Interface substitutions in a nanobody directed at a Marinimicrobia protein

The target was a secretion system C-terminal sorting domain-containing protein from a Marinimicrobia bacterium: MNLKVLELFWGHYTLIPRGSGKPLAINELNSIPTSYSLNQNYPNPFNPETRIHYDLPEGGHVSLVVYDLLGRELIKLVNQYNSPGRYNILWNGNDALGNPVSSGVYIYQMKSGSFSQTKKMIISR

The starting binder was a nanobody (VHH): QVQLVESGGGLVQAEGSLRLSCLVSGDMSDAISMGWYRQAPGKQREFVARIAIFGGIDYADSVRGRFTISKDNSKKTLYLQMGSLQPEDTAVYYCRLKSADDYWGQGTQVTVSS

Here is the predicted structure of the unmutated complex.
Amino acid sequence: MNLKVLELFWGHYTLIPRGSGKPLAINELNSIPTSYSLNQNYPNPFNPETRIHYDLPEGGHVSLVVYDLLGRELIKLVNQYNSPGRYNILWNGNDALGNPVSSGVYIYQMKSGSFSQTKKMIISR
Amino acid sequence: QVQLVESGGGLVQAEGSLRLSCLVSGDMSDAISMGWYRQAPGKQREFVARIAIFGGIDYADSVRGRFTISKDNSKKTLYLQMGSLQPEDTAVYYCRLKSADDYWGQGTQVTVSS
Repeated sequence: MNLKVLELFWGHYTLIPRGSGKPLAINELNSIPTSYSLNQNYPNPFNPETRIHYDLPEGGHVSLVVYDLLGRELIKLVNQYNSPGRYNILWNGNDALGNPVSSGVYIYQMKSGSFSQTKKMIISR
Repeated sequence: QVQLVESGGGLVQAEGSLRLSCLVSGDMSDAISMGWYRQAPGKQREFVARIAIFGGIDYADSVRGRFTISKDNSKKTLYLQMGSLQPEDTAVYYCRLKSADDYWGQGTQVTVSS
């Protein structure tokens, strides 16, 4: 007998029949992380571009900002609402005006709600 | 949340010295940098000095060599030691804490007489 494995991963939402209810999307629950994280960028060092991964266990506003070592803001890579999930953000090594930044060490910081984490990265042109 | 209170301003004669303090209250765990800015009457607010989270220090060219920024983490206080003061240093001096958000103090007046 060939038994099918039934996978009923309809997410954490309940669909409520129409009368006063509302439909809920369940596809947002795949790969939802259980905790916040900000990963080290990869590649590092990089030229001309790198990727920054972060995990968001709850929906909220996310700020991901790049600074130089003197604390000057260069670009906001993320400054918007994100739903829960895993994110992969590209930085091409340019400031907010589109000019390439020089070789050196840079700082990136993620903030969402009470979560905040800061890391360094190296561009080597 | 974060509050910044400047102190130490006043009237001083040219070539004199002053030390400004900025007391930080609240959660500053996400600070990228702290710094001093100033605004003279009729002018735009301008950068004076900054100290970044990993220790980088930057000065405006007009104050380099005369002013020294420092901090005392145990007192949650930022300092600006101002030496060789000139009348053109007359301004309201503001403390700034930079993160994803911007925090500013109310300012402290520095007046340098000739």

The site comprised target strand residues Tyr67, Ile107, Gln109, Lys111, Ser116, Gln117, Thr118 and Lys120, together with a loop formed by Leu69, Leu70, Gly71 and Arg72. Initially, the binder's CDR1 and CDR3 lay around target Tyr67, Gln109 and Lys111, while CDR2 covered the loop and reached Ile107 and Lys120. Residues are numbered sequentially along each chain, without an antibody numbering scheme.

All structures and outcomes were computed, so statements about binding describe the quality of a predicted interface and were never tested experimentally. Each mutant was made from, and compared with, the best design up to that point, termed the baseline.

(1) The first mutant was Asp30Glu/Phe54Gln. Binder Asp30 in CDR1 had formed a salt bridge with target Lys111 and a backbone hydrogen bond to Gln109, while Phe54 in CDR2 had rested against target Ile107 and Lys120. The pair was predicted to be severely damaging. No reliable complex emerged; removing an aromatic ring from a nonpolar surface was a plausible cause, but its effect could not be separated from that of the longer acid.

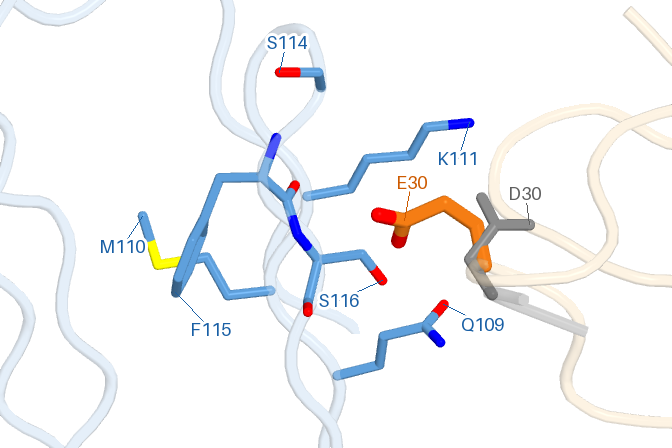
Asp30Glu overlaid on the baseline pose, with the old side chain gray, the new one orange and target residues, including Gln109, Lys111 and Ser116, blue. In every panel, a dashed line is a polar contact in that particular model; the description keeps to bonds found in a majority of the models.

(2) Asp30Asn exchanged the carboxylate paired with target Lys111 for a neutral amide of similar size. Predicted affinity was lower. The binder could not be placed with confidence, which suggested that, in the starting background, the amide did not compensate for the salt bridge.

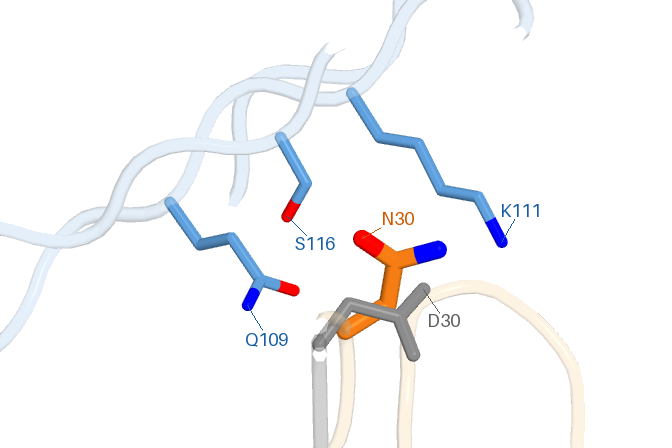
Asp30Asn overlaid on the baseline pose beside target Gln109, Lys111 and Ser116.

(3) Ser99Tyr enlarged a CDR3 residue whose backbone had hydrogen-bonded to target Tyr67. Computed binding went down sharply. The binding mode became uncertain, perhaps because a bulky ring was hard to accommodate where the main chain approached the target.

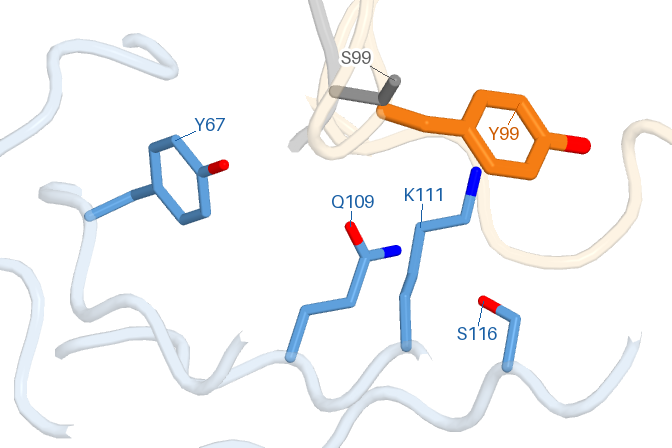
Ser99Tyr with target Tyr67, Gln109, Lys111 and Ser116.

(4) Ile32Val/Ser99Thr shortened a CDR1 side chain lying against target Tyr67 and Gln109, and added a branch to the serine bonded to Tyr67. The predicted effect was strongly negative, and no dependable pose was obtained. Either reduced nonpolar contact at position 32 or crowding near the CDR3 backbone could have been responsible.

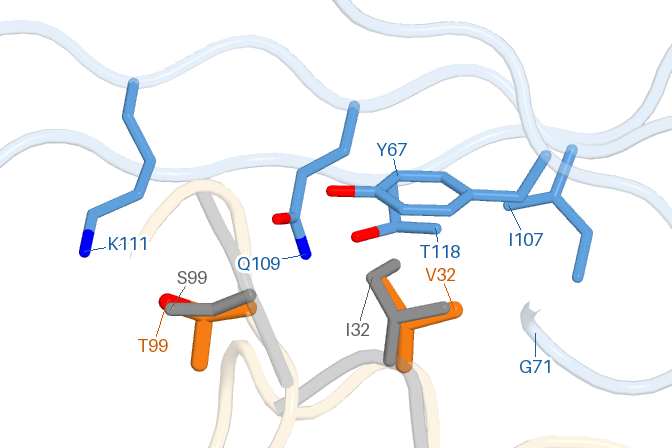
Ile32Val/Ser99Thr among target residues including Tyr67, Ile107 and Gln109.

(5) Ala100Thr altered a CDR3 residue in contact with target Lys111. This mutant was predicted to bind more weakly. Thr100 touched target Ser63, Val65, Gln109 and Lys111 and made backbone hydrogen bonds to Tyr67 and Gln109, while binder Arg50 left target Gly71. The broader contacts did not explain the decline.

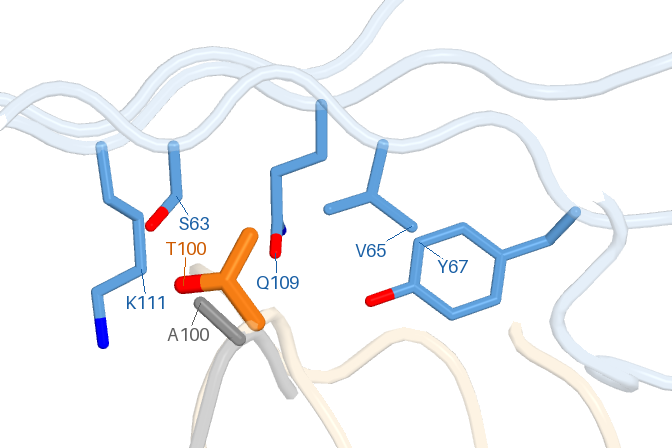
Ala100Thr with target Ser63, Val65, Tyr67, Gln109 and Lys111.

(6) In Asp30Glu/Asp101Glu, both binder acids that had formed salt bridges with target Lys111 were lengthened by a methylene group. Computed binding went down, and the complex was poorly defined. Since both charges were preserved, the reach or flexibility of at least one side chain probably mattered.

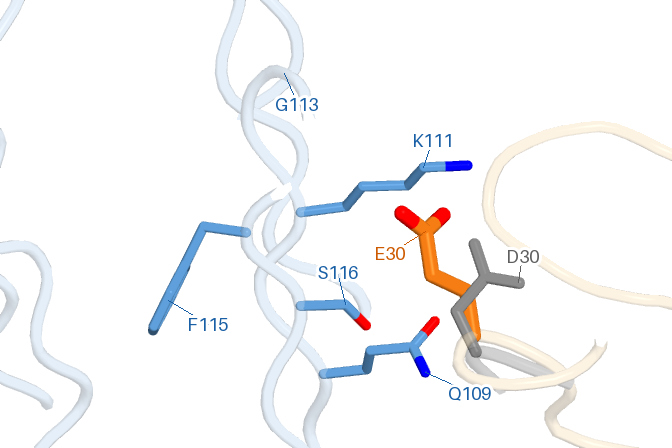
Asp30Glu from Asp30Glu/Asp101Glu, overlaid on the baseline pose near target Gln109, Lys111 and Ser116.

(7) Ala52Asn/Phe54Gln introduced two amides into CDR2, where Ala52 had contacted target Leu70 and Phe54 had covered Ile107 and Lys120. Predicted affinity was much lower. No convincing arrangement was found. Amides are costly to remove from water without hydrogen-bonding partners, so either might have suited this largely nonpolar surface poorly.

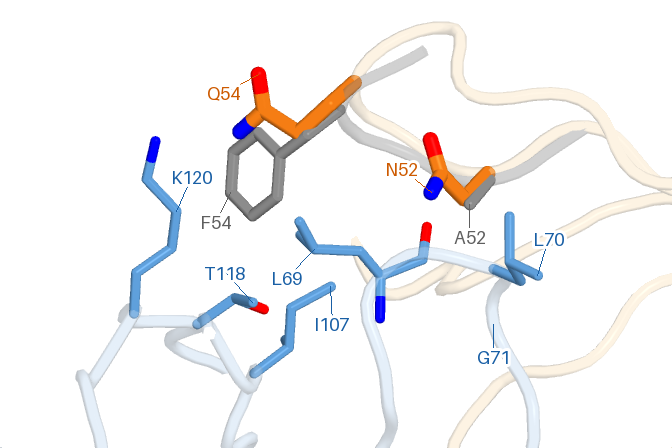
Ala52Asn/Phe54Gln overlaid on the baseline pose near target Leu69, Leu70, Ile107 and Lys120.

(8) Asp58Thr replaced a CDR2 acid that had leaned against target Leu70. The substitution was predicted to be highly damaging and left the binder's placement unresolved. Asp58 had made no salt bridge to the target, and its contact with the leucine did not readily account for so large an effect.

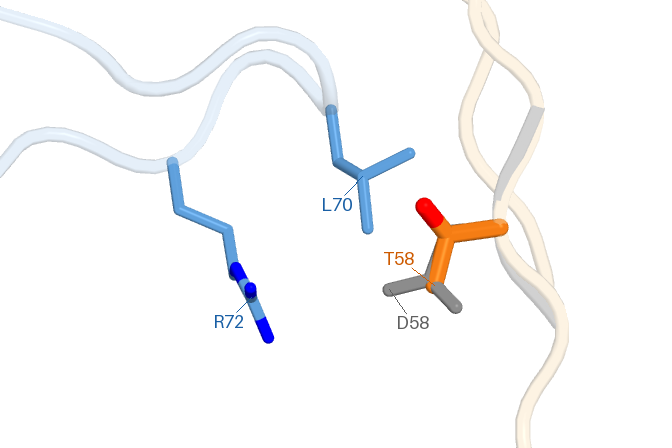
Asp58Thr overlaid on the baseline pose beside target Leu70 and Arg72.

(9) Ser33Met/Gly56Ala enlarged two small binder residues: Ser33 in CDR1 had grazed target Gly71, and Gly56 in CDR2 had brushed Leu69 and Leu70. The predicted effect was positive, and this mutant replaced the starting design as the baseline. Both new side chains made only marginal contact with the loop, while binder Arg50 traded its hydrogen bond to the target Leu70 backbone and its contact with Gly71 for packing against Leu70. Extra nonpolar surface near the leucines may have helped, although neither substitution was examined alone.

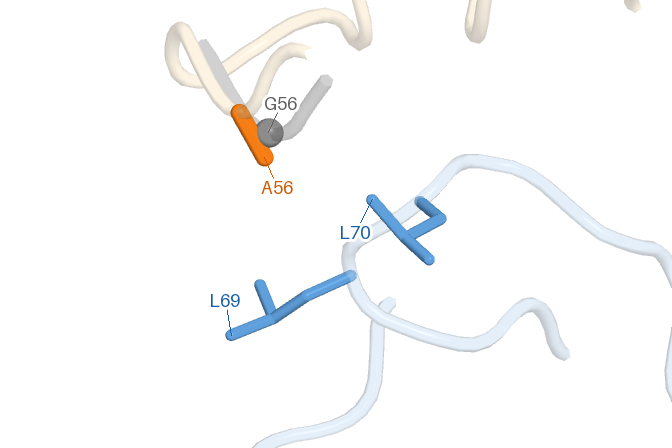
Gly56Ala beside target Leu69 and Leu70.

(10) Phe54Tyr added a hydroxyl to the binder ring lying on target Ile107 and Lys120. The mutant was predicted to bind more tightly and was carried forward. Tyr54 kept the same partners and gained no hydrogen bond to the target, so the contacts left the improvement unexplained. A ring with a polar edge may have suited the boundary between an isoleucine and a lysine.

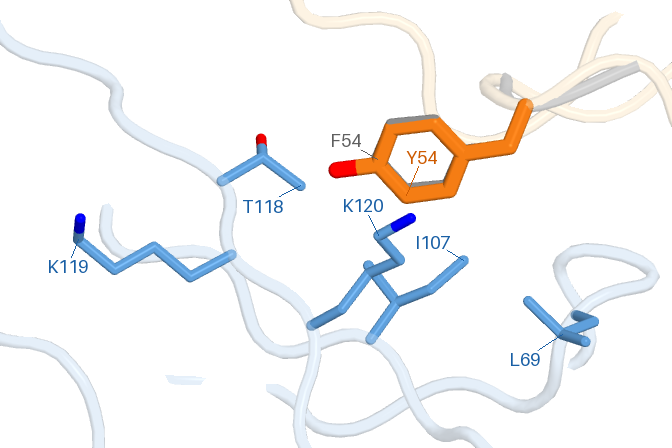
Phe54Tyr among target residues including Leu69, Ile107 and Lys120.

(11) Asp30Asn/Ser99Arg changed two binder residues that now both engaged target Lys111, Asp30 by a salt bridge and Ser99 by a hydrogen bond; Asp30 also bonded to target Ser116. Computed binding went down steeply. The new residues retained only their backbone hydrogen bonds, to target Gln109 and Tyr67 respectively, and the backbone bond of binder Ala100 moved from Tyr67 to Gln109. Removing an acid while adding a bulky cation probably made the surroundings of Lys111 less favorable.

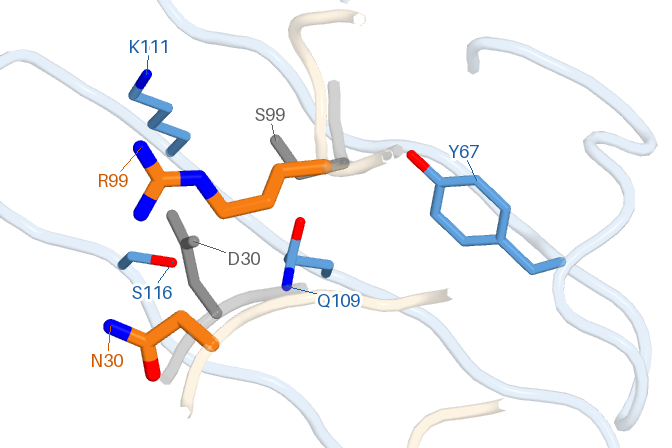
Asp30Asn/Ser99Arg with target Tyr67, Gln109, Lys111 and Ser116.

(12) Asp30Asn/Ala52Gly neutralized the binder residue bonded to target Gln109, Lys111 and Ser116, and removed the methyl group touching target Leu70. The combination was predicted to be advantageous and became the baseline. Asn30 lost the salt bridge but kept its backbone bond to Gln109, settled against Ser116 and Gln117, and hydrogen-bonded to Ser116, Thr118 and the backbone of Gln117 and Thr118. Gly52 scarcely reached target Leu69, yet binder Ile32, Met33 and Tyr54 gained contacts with Ile107, Leu70 and Leu69 respectively, and binder Arg50 no longer lay near the like-charged target Arg72. Because Asp30Asn had fared poorly in mutants 2 and 11, glycine may have allowed a shifted fit in which the amide, both a donor and an acceptor, could engage the strand.

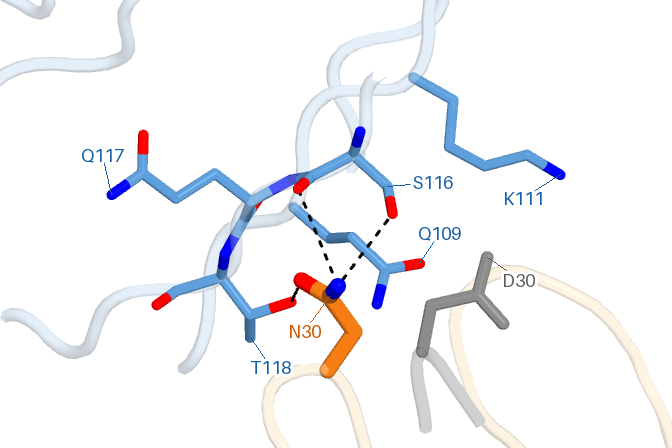
Asp30Asn with target Gln109, Lys111, Ser116, Gln117 and Thr118.

(13) Tyr54Asp/Asp58Asn relocated a negative charge within CDR2, where Tyr54 had contacted target Leu69, Ile107 and Lys120, and Asp58 had contacted Leu70. The mutant was predicted to bind far more weakly. It lacked a trustworthy pose, and any attraction between Asp54 and target Lys120 was presumably outweighed by loss of the ring, the change at position 58, or both.

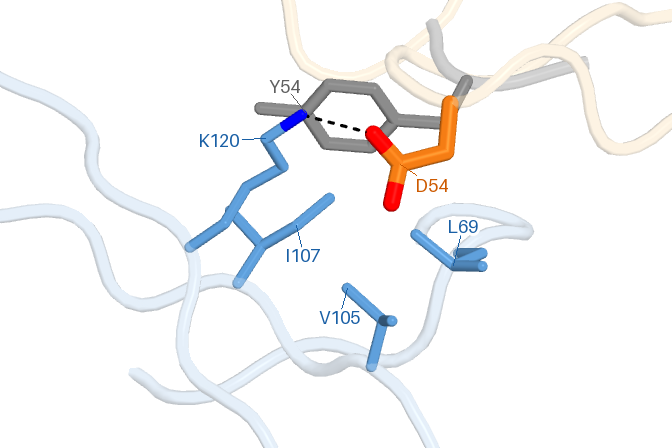
Tyr54Asp with target Leu69, Val105, Ile107 and Lys120.

(14) Asp101Gln removed the charge from a CDR3 residue that by now only skimmed target Lys111. It was predicted to be tolerated, with essentially no change, and the baseline kept Asp101. Gln101 had no persistent partner on the target, although binder Lys98 gained a hydrogen bond to the backbone of target Gly71. The acid appeared to contribute little in this arrangement.

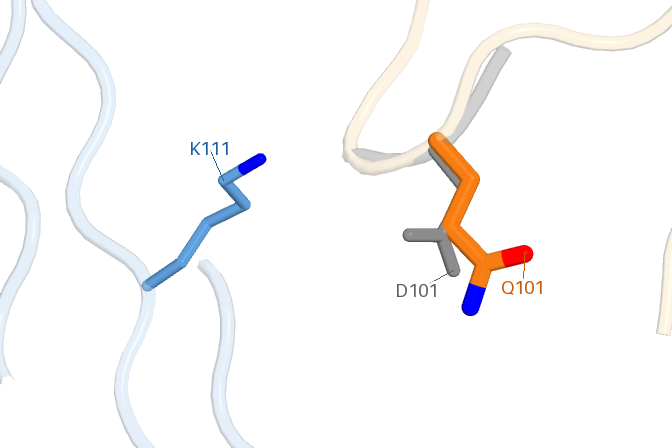
Asp101Gln beside target Lys111.

(15) Asn30Ile/Gly52Ala placed a hydrocarbon where the binder's amide had bonded to target Ser116, Gln117 and Thr118, and restored alanine where glycine had lightly touched Leu69. The predicted effect was large and negative. Ile30 kept only the backbone bond to target Gln109. Ala52 regained Leu70 and binder Lys98 formed a salt bridge with target Glu73, but binder Met33 lost Leu70, and Tyr54 and Ala56 lost Leu69. This was consistent with a reversal of the fit seen in mutant 12, though the share of each substitution was unknown.

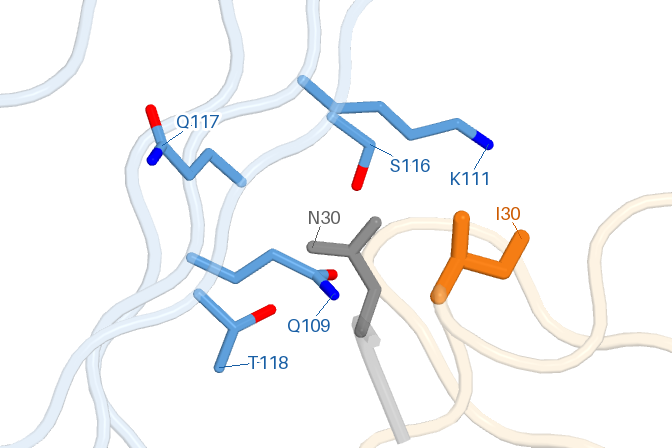
Asn30Ile with target Gln109, Lys111, Ser116, Gln117 and Thr118.

(16) Tyr54Gln/Ile57Tyr replaced the binder ring spanning target Leu69, Ile107 and Lys120, along with a CDR2 isoleucine at the fringe of Leu70. Predicted affinity was lower. Gln54 contacted only target Val105, and Tyr57 remained peripheral to Leu70. The lost aromatic packing seemed the likelier cause, since the new ring supplied no equivalent.

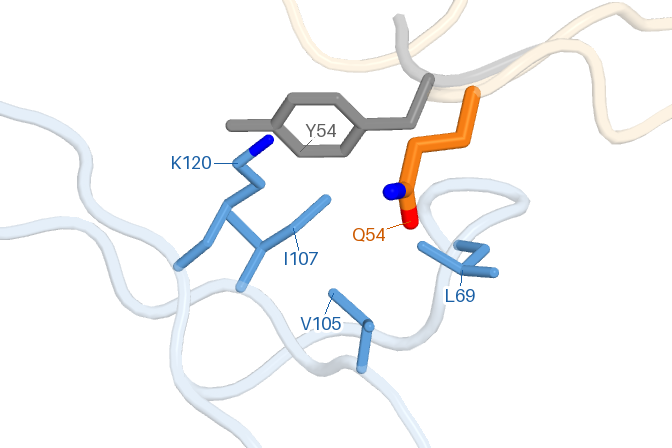
Tyr54Gln with target Leu69, Val105, Ile107 and Lys120.

(17) Asn30Ser/Ala100Arg shortened the binder side chain bonded to target Ser116 through Thr118 and enlarged a residue whose backbone bonded to Lys111. Computed binding went down. Ser30 retained bonds to target Gln109 and Ser116 but not to Gln117 or Thr118. Arg100 kept its backbone bond, lay along target Lys111, Ser114 and Ser116, and bonded to the backbone of Gly113 and Ser114. These additions may have failed to offset the reduced network at position 30, or carried their own electrostatic cost near Lys111.

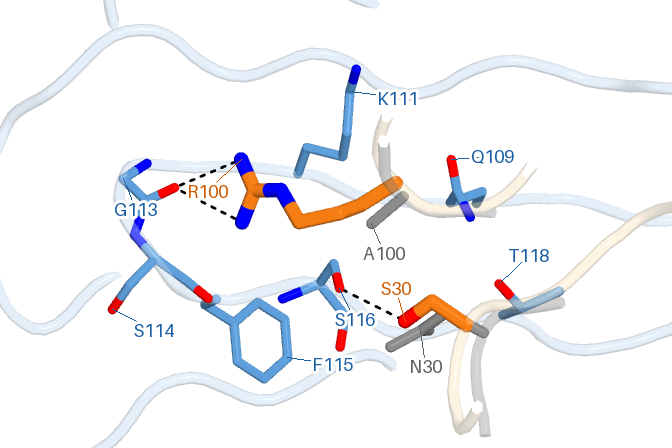
Asn30Ser/Ala100Arg among target residues including Gln109, Lys111, Ser114 and Ser116.

(18) Ile32Phe/Ser99Pro changed the binder isoleucine nestled among target Tyr67, Ile107 and Gln109, and a serine now only in glancing contact with Gln109. The pair was predicted to be very damaging, and no well-defined complex resulted. The phenyl ring may have been too large for its space, or proline may have distorted the CDR3 backbone.

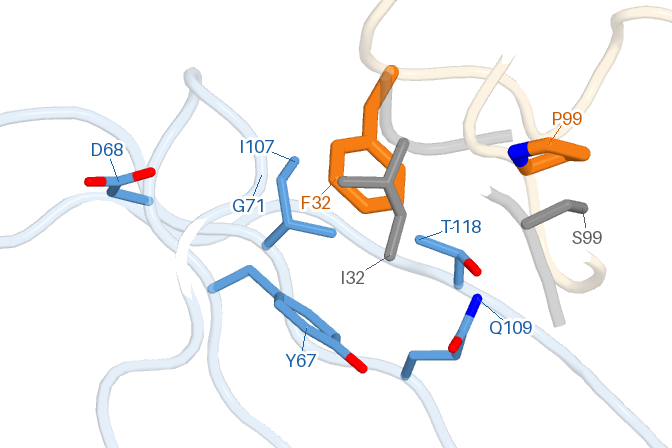
Ile32Phe/Ser99Pro among target residues including Tyr67, Gly71, Ile107 and Gln109.

(19) Asn30His/Ser99Tyr put rings in place of the amide bonded to target Ser116 through Thr118 and the serine bordering Gln109. Predicted affinity was far lower. Neither new residue held a stable contact with the target. Binder Ile32 lost target Ile107, Ala100 lost its bond to Lys111, and Arg50 again approached Arg72, suggesting that added bulk at one or both positions had displaced the binder.

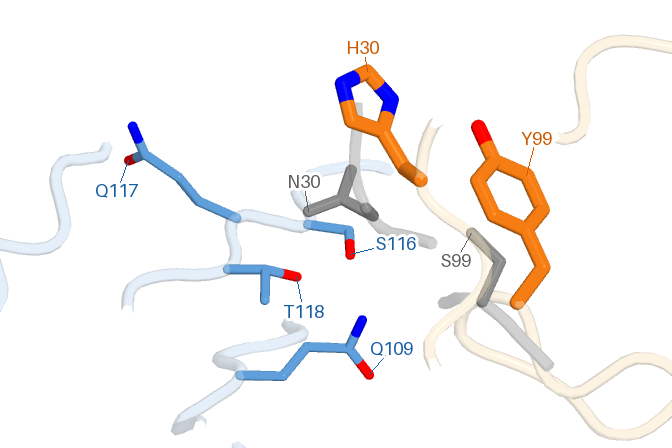
Asn30His/Ser99Tyr with target Gln109, Ser116, Gln117 and Thr118.

The best design overall was mutant 12, which carried Asp30Asn/Ser33Met/Ala52Gly/Phe54Tyr/Gly56Ala. Its interface was modelled with confidence, and it was predicted to bind much more tightly than the starting nanobody.

Its sequence was: QVQLVESGGGLVQAEGSLRLSCLVSGDMSNAIMMGWYRQAPGKQREFVARIGIYGAIDYADSVRGRFTISKDNSKKTLYLQMGSLQPEDTAVYYCRLKSADDYWGQGTQVTVSS

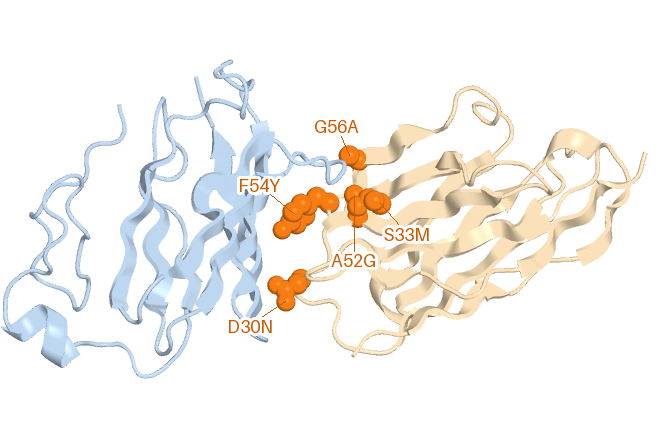
The final complex, with the target pale blue, the binder pale orange and side chains that differ from the start shown as orange spheres.

Taken together, the predictions favored a binder that combined hydrogen bonding to target Ser116, Gln117 and Thr118 with nonpolar packing over Tyr67, Leu69, Leu70 and Ile107. Asparagine at binder position 30 supplied the hydrogen bonds, but was favored only when accompanied by Gly52. The packing came from an aromatic residue at position 54, with tyrosine preferred to phenylalanine, and from the medium-sized aliphatic Ile32. Binder Met33 and Ala56, favored as a pair, joined Arg50 and Asp58 around target Leu70. In CDR3, Lys98 lay against target Tyr67 and the backbone of Ala100 bonded to Lys111, while position 101 accepted a neutral amide.

The predictions disfavored tyrosine at binder position 99 and threonine at 58 or 100, each tested singly. With less certainty, because the substitutions came in pairs, they also argued against replacing the ring at 54 with an acid or amide, resizing Ile32, exchanging Asn30 once its network had formed, and adding arginine near target Lys111. Small residues at positions 99 and 100 were preferred throughout, even where a larger side chain touched more of the target.